The target is a DUF4376 domain-containing protein.

Target sequence: MKKKLMDMYKSGVVEASGLFKAAVRGWITIADVAEILGDENATETVRTAKLAEISRMCNVTIESGVDVQIGDRIDHFNLSNNDQNNIDSLFKVVELGGTEYIYQADGGKCSVYSAEEITSIYVTAQRHITKNTAYHNALKQYVNSLSDVDEISAVKYGDELPAPYKEELLTKLAVAEEQMQVILNRIGVYKES

Starting minibinder sequence: SPKFTAEEVEENFIAGIGFVGINVPTLSLSEFYKILWIMHTDMPGFTDDDPKRLNKVISKLHKEKGPEVAVKDVQAAVIDFFMQ

Predicted complex (target, then binder):
Amino acid sequence: MKKKLMDMYKSGVVEASGLFKAAVRGWITIADVAEILGDENATETVRTAKLAEISRMCNVTIESGVDVQIGDRIDHFNLSNNDQNNIDSLFKVVELGGTEYIYQADGGKCSVYSAEEITSIYVTAQRHITKNTAYHNALKQYVNSLSDVDEISAVKYGDELPAPYKEELLTKLAVAEEQMQVILNRIGVYKES
Amino acid sequence: SPKFTAEEVEENFIAGIGFVGINVPTLSLSEFYKILWIMHTDMPGFTDDDPKRLNKVISKLHKEKGPEVAVKDVQAAVIDFFMQ
């Protein structure tokens, strides 16, 4: 792939934007883009592309969804923006005291979910979104602290964060969890063991 | 006739492997969900219903073979899904 894209760039068939799209899709590395461009400001080119990769991987990780235990089975819920809106709307009905909720797990038929089950879906989804959003922001801060092209290029979504970024992330997640517990205690439907 | 060729499905599956950064011969179910979502966003004609139906097929495969399934077995199952 790299050799083909290099030849295409040098011949004018592919522009720099096409190289960045290929890197975001994982077909080449960000270091490969810098090499193909021959860019004297390779560090900032690599940083920009890495930040875009991190953003896309955050969206993919969130939107590919969560598994939730529903009685004896595990149901999977994708979390596109529309799915998130639908789950938020169902949770509002739970907050208003509704008793039966129809929703469809991925690959399954429409099911009637209890208030407790809808709450579990909502909580699992919100924790997933919050964790990945906060992690994504912390990882970007770490990338912006680096000055070496090879170090920036080596960063991958899912890497353990070094101090102090890890501790800042954990503090933010603890605050978010405290806020979630306030909401759940107020409605009294969901009780974690 | 199938809406994708076997070669199109394979090429996009391999690109998903590369983007997620899979460097071992096995996949977890979580890694597959990410690959499938990448394929969904990158392949014209891959509808919202395709990931949902395919998630069920691959989830069944992981239940049968364990939490880590050979990449080749997942790839074959995905190709077979689209060739039906």

All structures and binding effects described here are model predictions, not experimental measurements.

Round 1 applies p.Asp42Trp to the starting design, our first template, and the result is inferior by the score. The swap replaces a small acidic side chain in the binder's second helix with a bulky aromatic one. Neither version can be placed reliably on the target, so there are no contacts to explain the difference.

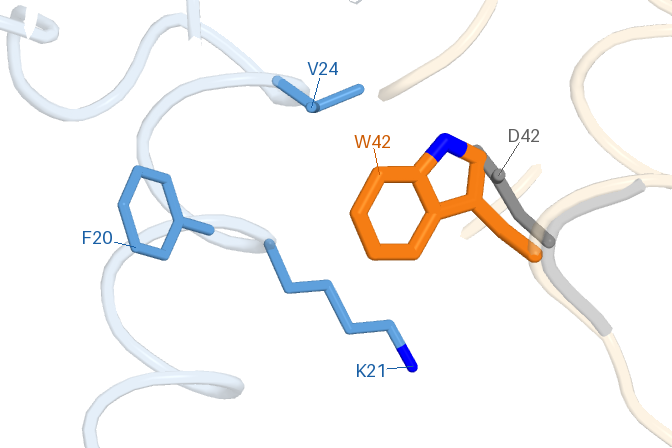
The p.Asp42Trp swap near target Phe20, Lys21 and Val24, with the old binder overlaid on the new pose (old side chain gray, new one orange, target residues blue). Only one of the repeated predictions is pictured each time, with dashes for its possible hydrogen bonds; only those that persist from model to model count as bonds in the text.

Round 2 tries p.Trp37Lys, which is also inferior by the score. A broad ring system in the second helix becomes a flexible, positively charged chain. The binding mode stays uncertain, and the template is kept.

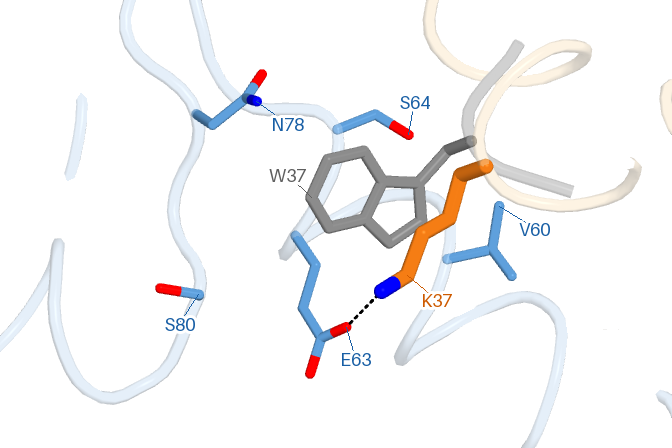
The p.Trp37Lys swap beside target Val60, Glu63, Ser64, Asn78 and Ser80.

In round 3, p.Leu29Phe scores as inferior to the template. This second-helix position stays hydrophobic while gaining a ring, but without a dependable model of the complex, the cause is unclear.

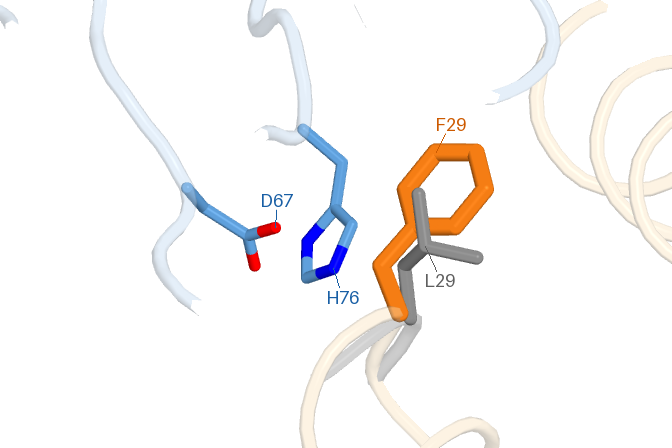
Target Asp67 and His76 near p.Leu29Phe, with the old binder overlaid on the new pose.

Round 4 brings p.Trp37Phe, and by the score it is inferior. Phenylalanine keeps an aromatic face but is smaller than tryptophan and lacks its hydrogen-bond donor. Like lysine, it leaves the binder's placement unresolved.

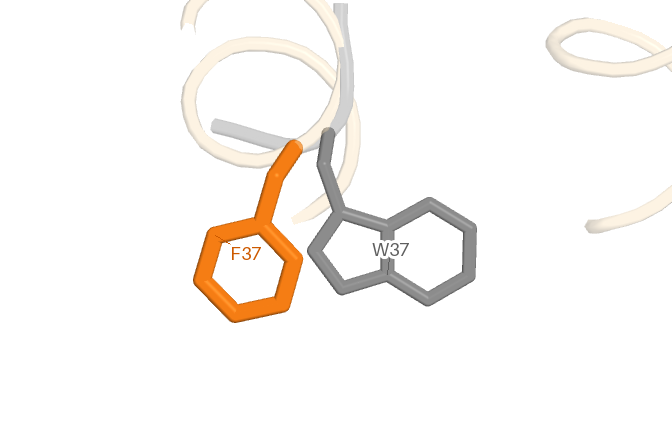
The p.Trp37Phe swap, with the old binder overlaid on the new pose and no target residue near enough to draw.

With p.Asn55Ile, round 5 gives a design that is inferior by the score. A polar amide in the binder's third helix becomes a branched hydrocarbon that cannot hydrogen-bond. No trustworthy contacts are available for either residue.

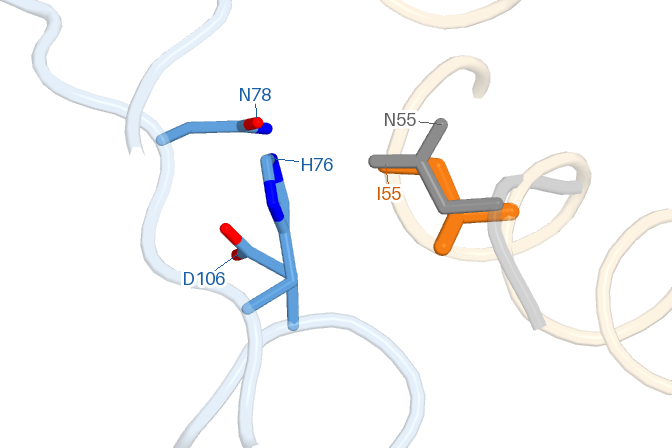
The p.Asn55Ile swap with target His76, Asn78 and Asp106.

Round 6 tests p.Asn55Glu, and the score again marks the variant as inferior. Glutamate keeps the position polar while adding length and a negative charge, and the docking remains too uncertain to interpret.

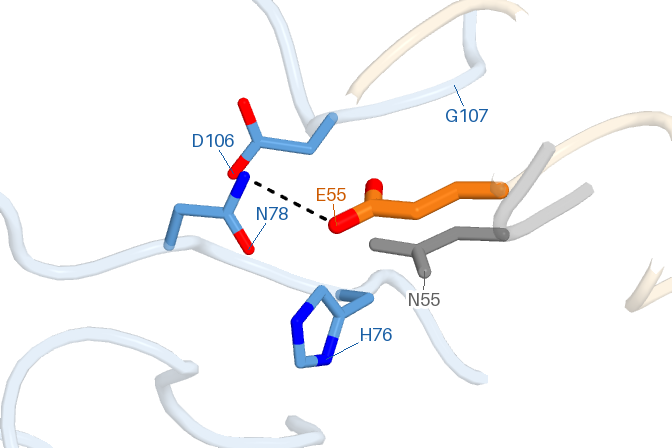
Target His76, Asn78, Asp106 and Gly107 around p.Asn55Glu.

The swap in round 7, p.Asp42Ser, is inferior by the score. Both a large and a small neutral replacement now trail the binder's aspartate. That suggests its charge matters, although these uncertain models cannot identify a partner.

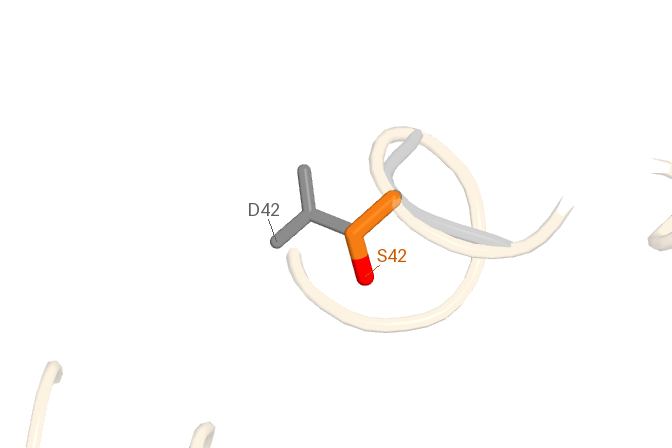
The p.Asp42Ser swap, with the old binder superimposed on the new pose and no target residue within drawing range.

Round 8 makes p.Asn55Asp, which proves inferior by the score. Aspartate has nearly the shape of asparagine, but it is charged and lacks the amide's donor group. Again, no reliable interface explains the result, and the starting design remains the template.

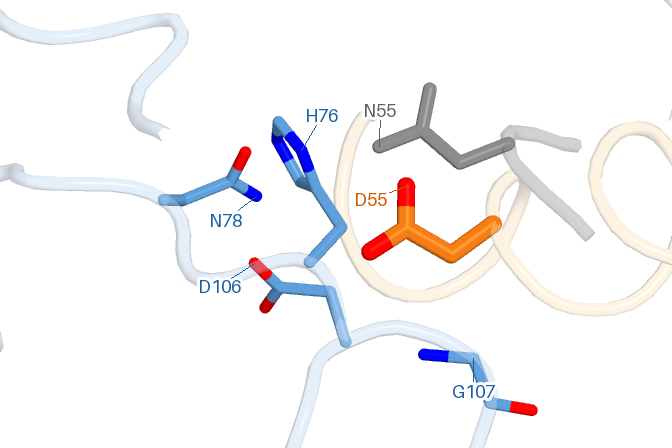
The p.Asn55Asp swap near target His76, Asn78, Asp106 and Gly107.

Round 9 combines p.Gly18Gln + p.Thr41Gln, and the pair is superior by the score. The binder now has a credible placement on the target. In its first helix, Gln18 only grazes target Gly26 and Trp27, while Gln41 in its second helix hydrogen-bonds to target Arg56. Glutamine reaches farther than threonine and suits a helix better than either original residue, so both the bond and steadier helices could contribute. The credit cannot be assigned to one swap, and both enter the template.

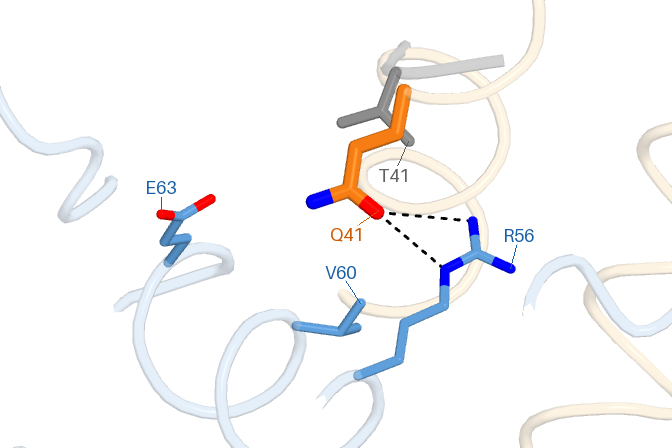
The p.Thr41Gln swap with target Arg56, Val60 and Glu63.

In round 10, p.Lys34Gly is far inferior by the score. The template's Lys34, in the second helix, rests against target Val60 and Thr61, and with glycine the binder no longer docks convincingly. Lysine's long carbon chain can provide packing surface quite apart from its charge. Glycine removes that surface and may also loosen the helix.

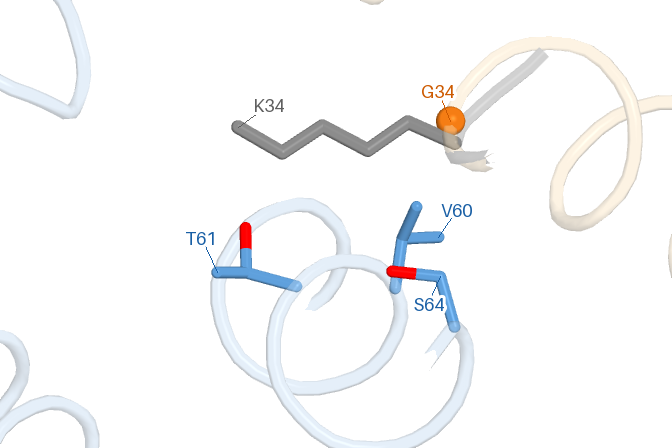
The p.Lys34Gly variant overlaid on the template's pose, beside target Val60, Thr61 and Ser64.

Round 11 pairs p.Tyr33Lys + p.Trp37Lys, giving a variant that is inferior by the score. In the template's second helix, Tyr33 lies against target His76, while Trp37 hydrogen-bonds to target Glu63 and contacts it along with Ser64, Asn78 and Ser80. With two lysines, the placement becomes uncertain. Lost ring packing or repulsion among neighbouring positive charges may be responsible, but this round cannot separate the swaps, and neither is kept.

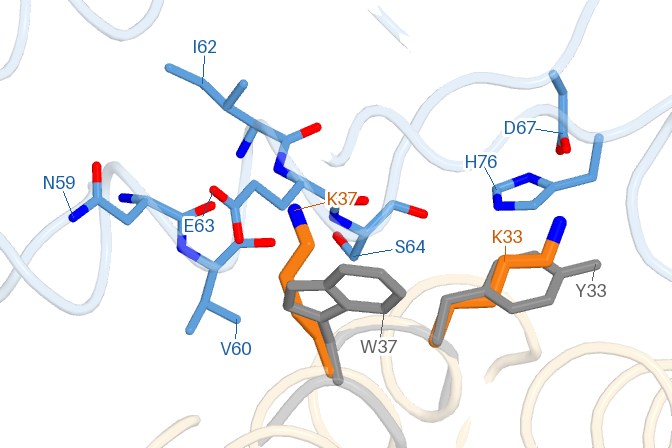
The p.Tyr33Lys + p.Trp37Lys variant overlaid on the template's pose, near target residues including Val60, Glu63, Ser64, Asp67 and His76.

Round 12 introduces p.Tyr33Arg, which the score rates far superior. The binder's Arg33 preserves the packing that tyrosine has with target His76, adds a hydrogen bond to it, and forms a salt bridge with target Asp67. Arginine's flat, charged tip can pack somewhat like a ring while donating hydrogen bonds, which probably suits these two strand residues. Lysine offers the charge without that shape, though it has only been tried here alongside another swap. Arg33 joins the template.

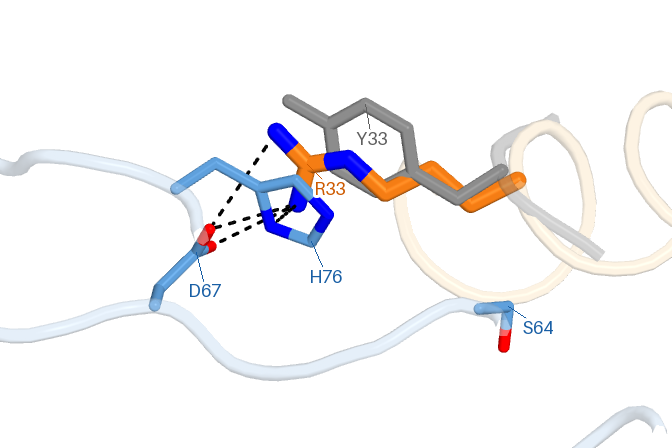
The p.Tyr33Arg swap with target Ser64, Asp67 and His76.

For round 13, the swap is p.Pro51Ala, and the outcome is far inferior by the score. Pro51, in the binder's third helix, only brushes target Asn78, yet the alanine variant has no well-defined binding mode. So light a contact does not explain the drop. Proline's rigid backbone may instead help position the nearby binder residues.

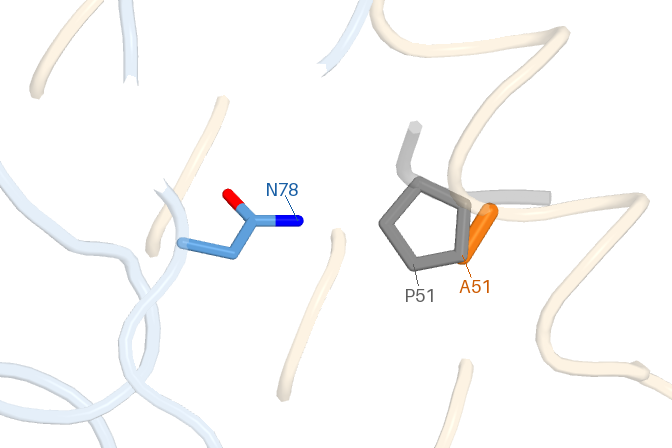
The p.Pro51Ala swap next to target Asn78.

Round 14 tries p.Gln41Trp, also far inferior by the score. In the current template, Gln41 hydrogen-bonds to both Arg56 and Asn59 of the target, whereas the variant cannot be docked with confidence. A slender amide can both accept and donate hydrogen bonds. Tryptophan's side chain lacks the accepting oxygen and may be too bulky here, while the original threonine may be too short.

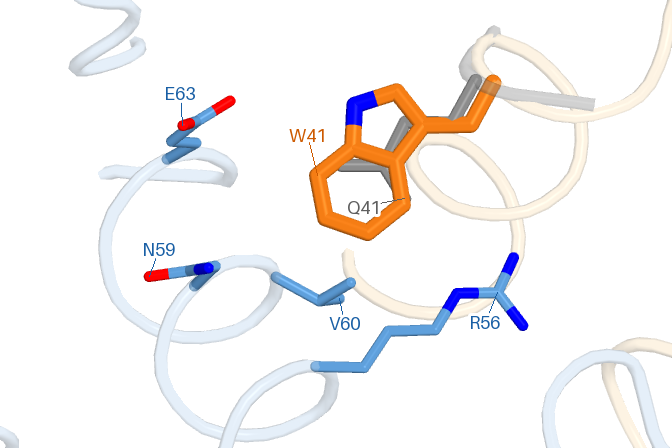
Target Arg56, Asn59, Val60 and Glu63 around p.Gln41Trp.

Round 15 repeats p.Asn55Asp on the current template, where it is far inferior by the score. The binder's Asn55 sits against target His76 and Asp106 and hydrogen-bonds to the Asp106 backbone. With aspartate, the model loses its clear placement. Putting a negative charge beside an acidic residue while removing a donor is a plausible cause. The glutamate and isoleucine tried earlier also lack a side-chain donor, which fits this reading.

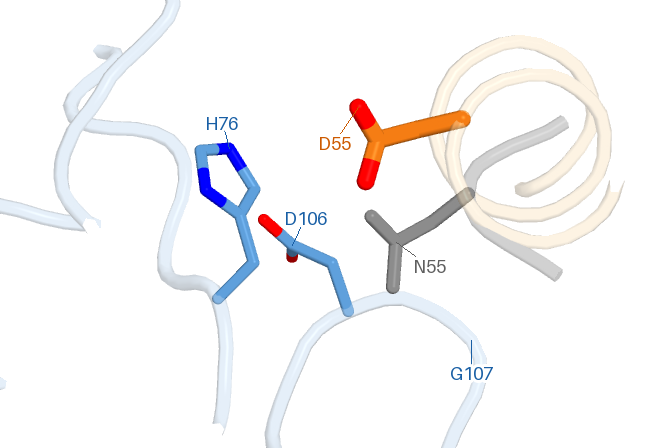
The p.Asn55Asp variant overlaid on the template's pose, with target His76, Asp106 and Gly107.

In round 16, p.Trp37Ala comes out far superior by the score. The binder's Ala37 still packs against target Val60 and Glu63, but gives up tryptophan's hydrogen bond to Glu63 and its contacts with Ser64, Asn78 and Ser80. Elsewhere, binder Arg33 now touches target Ser64, binder His40 hydrogen-bonds to target Glu63, and binder Asp48 hydrogen-bonds to target Asn82. In exchange, binder Phe19 leaves target Val24, and binder Gln41 loses its bond to target Asn59.

A very small side chain seems to let the binder settle into a better overall fit, so a residue with many contacts is not necessarily the best choice. Phenylalanine and lysine may still be too large to allow this, although they were tested on earlier templates. Ala37 is kept.

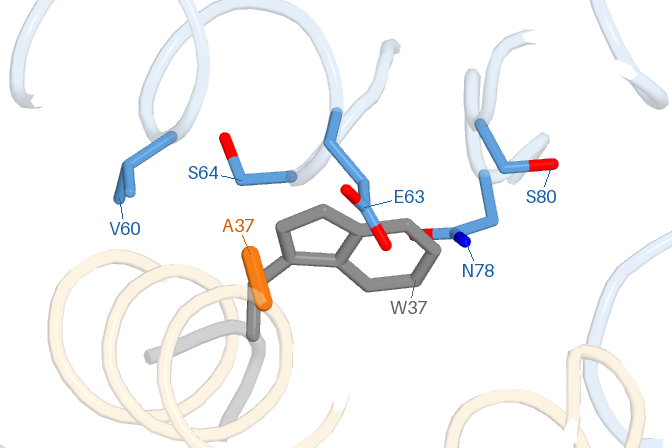
The p.Trp37Ala swap with target Val60, Glu63, Ser64, Asn78 and Ser80.

The best design of the series carries p.Gly18Gln + p.Tyr33Arg + p.Trp37Ala + p.Thr41Gln. It is far superior to the start by the score, and its interface is predicted with confidence.

Final sequence: SPKFTAEEVEENFIAGIQFVGINVPTLSLSEFRKILAIMHQDMPGFTDDDPKRLNKVISKLHKEKGPEVAVKDVQAAVIDFFMQ

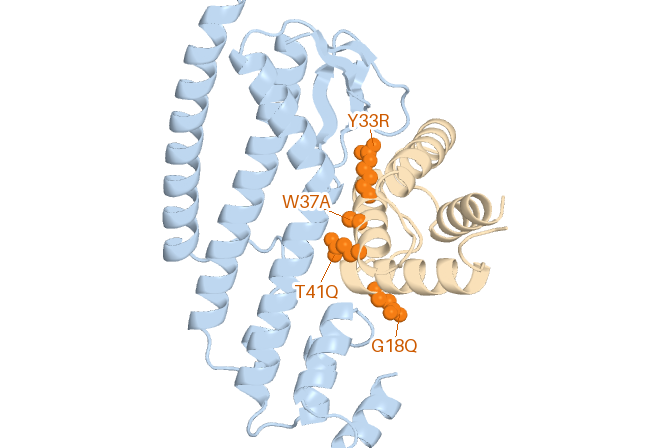
The whole final complex, with the target in pale blue, the binder in pale orange and side chains that differ from the start as orange spheres.

Against this target, the predictions favor a binder whose second helix combines close packing with matched polar groups. Binder Lys34, Ala37 and Ile38 gather around target Val60, with a long side chain preferred at 34 and a small one at 37. Around them, Arg33 pairs with target Asp67 and His76, His40 bonds to target Glu63, and Asp42 forms a salt bridge with target Arg56. Glutamine is favored at binder position 41, though its benefit is never separated from that of Gln18.

Beyond that helix, binder Phe19 supplies an aromatic surface for target Glu53, Arg56 and Met57, and the loop residue Asp48 reaches target Asn82. In the third helix, Lys52 forms a salt bridge with target Asp83 and a backbone hydrogen bond with target Gly107, which binder Lys56 also touches. These residues are not varied here, whereas the swaps directly support keeping proline at 51 and a neutral amide at 55, facing target Asp106.

The predictions disfavor glycine at binder position 34, large side chains at 37, phenylalanine at 29, tryptophan at 41, loss of the acid at 42, alanine at 51, and an acid or isoleucine at 55.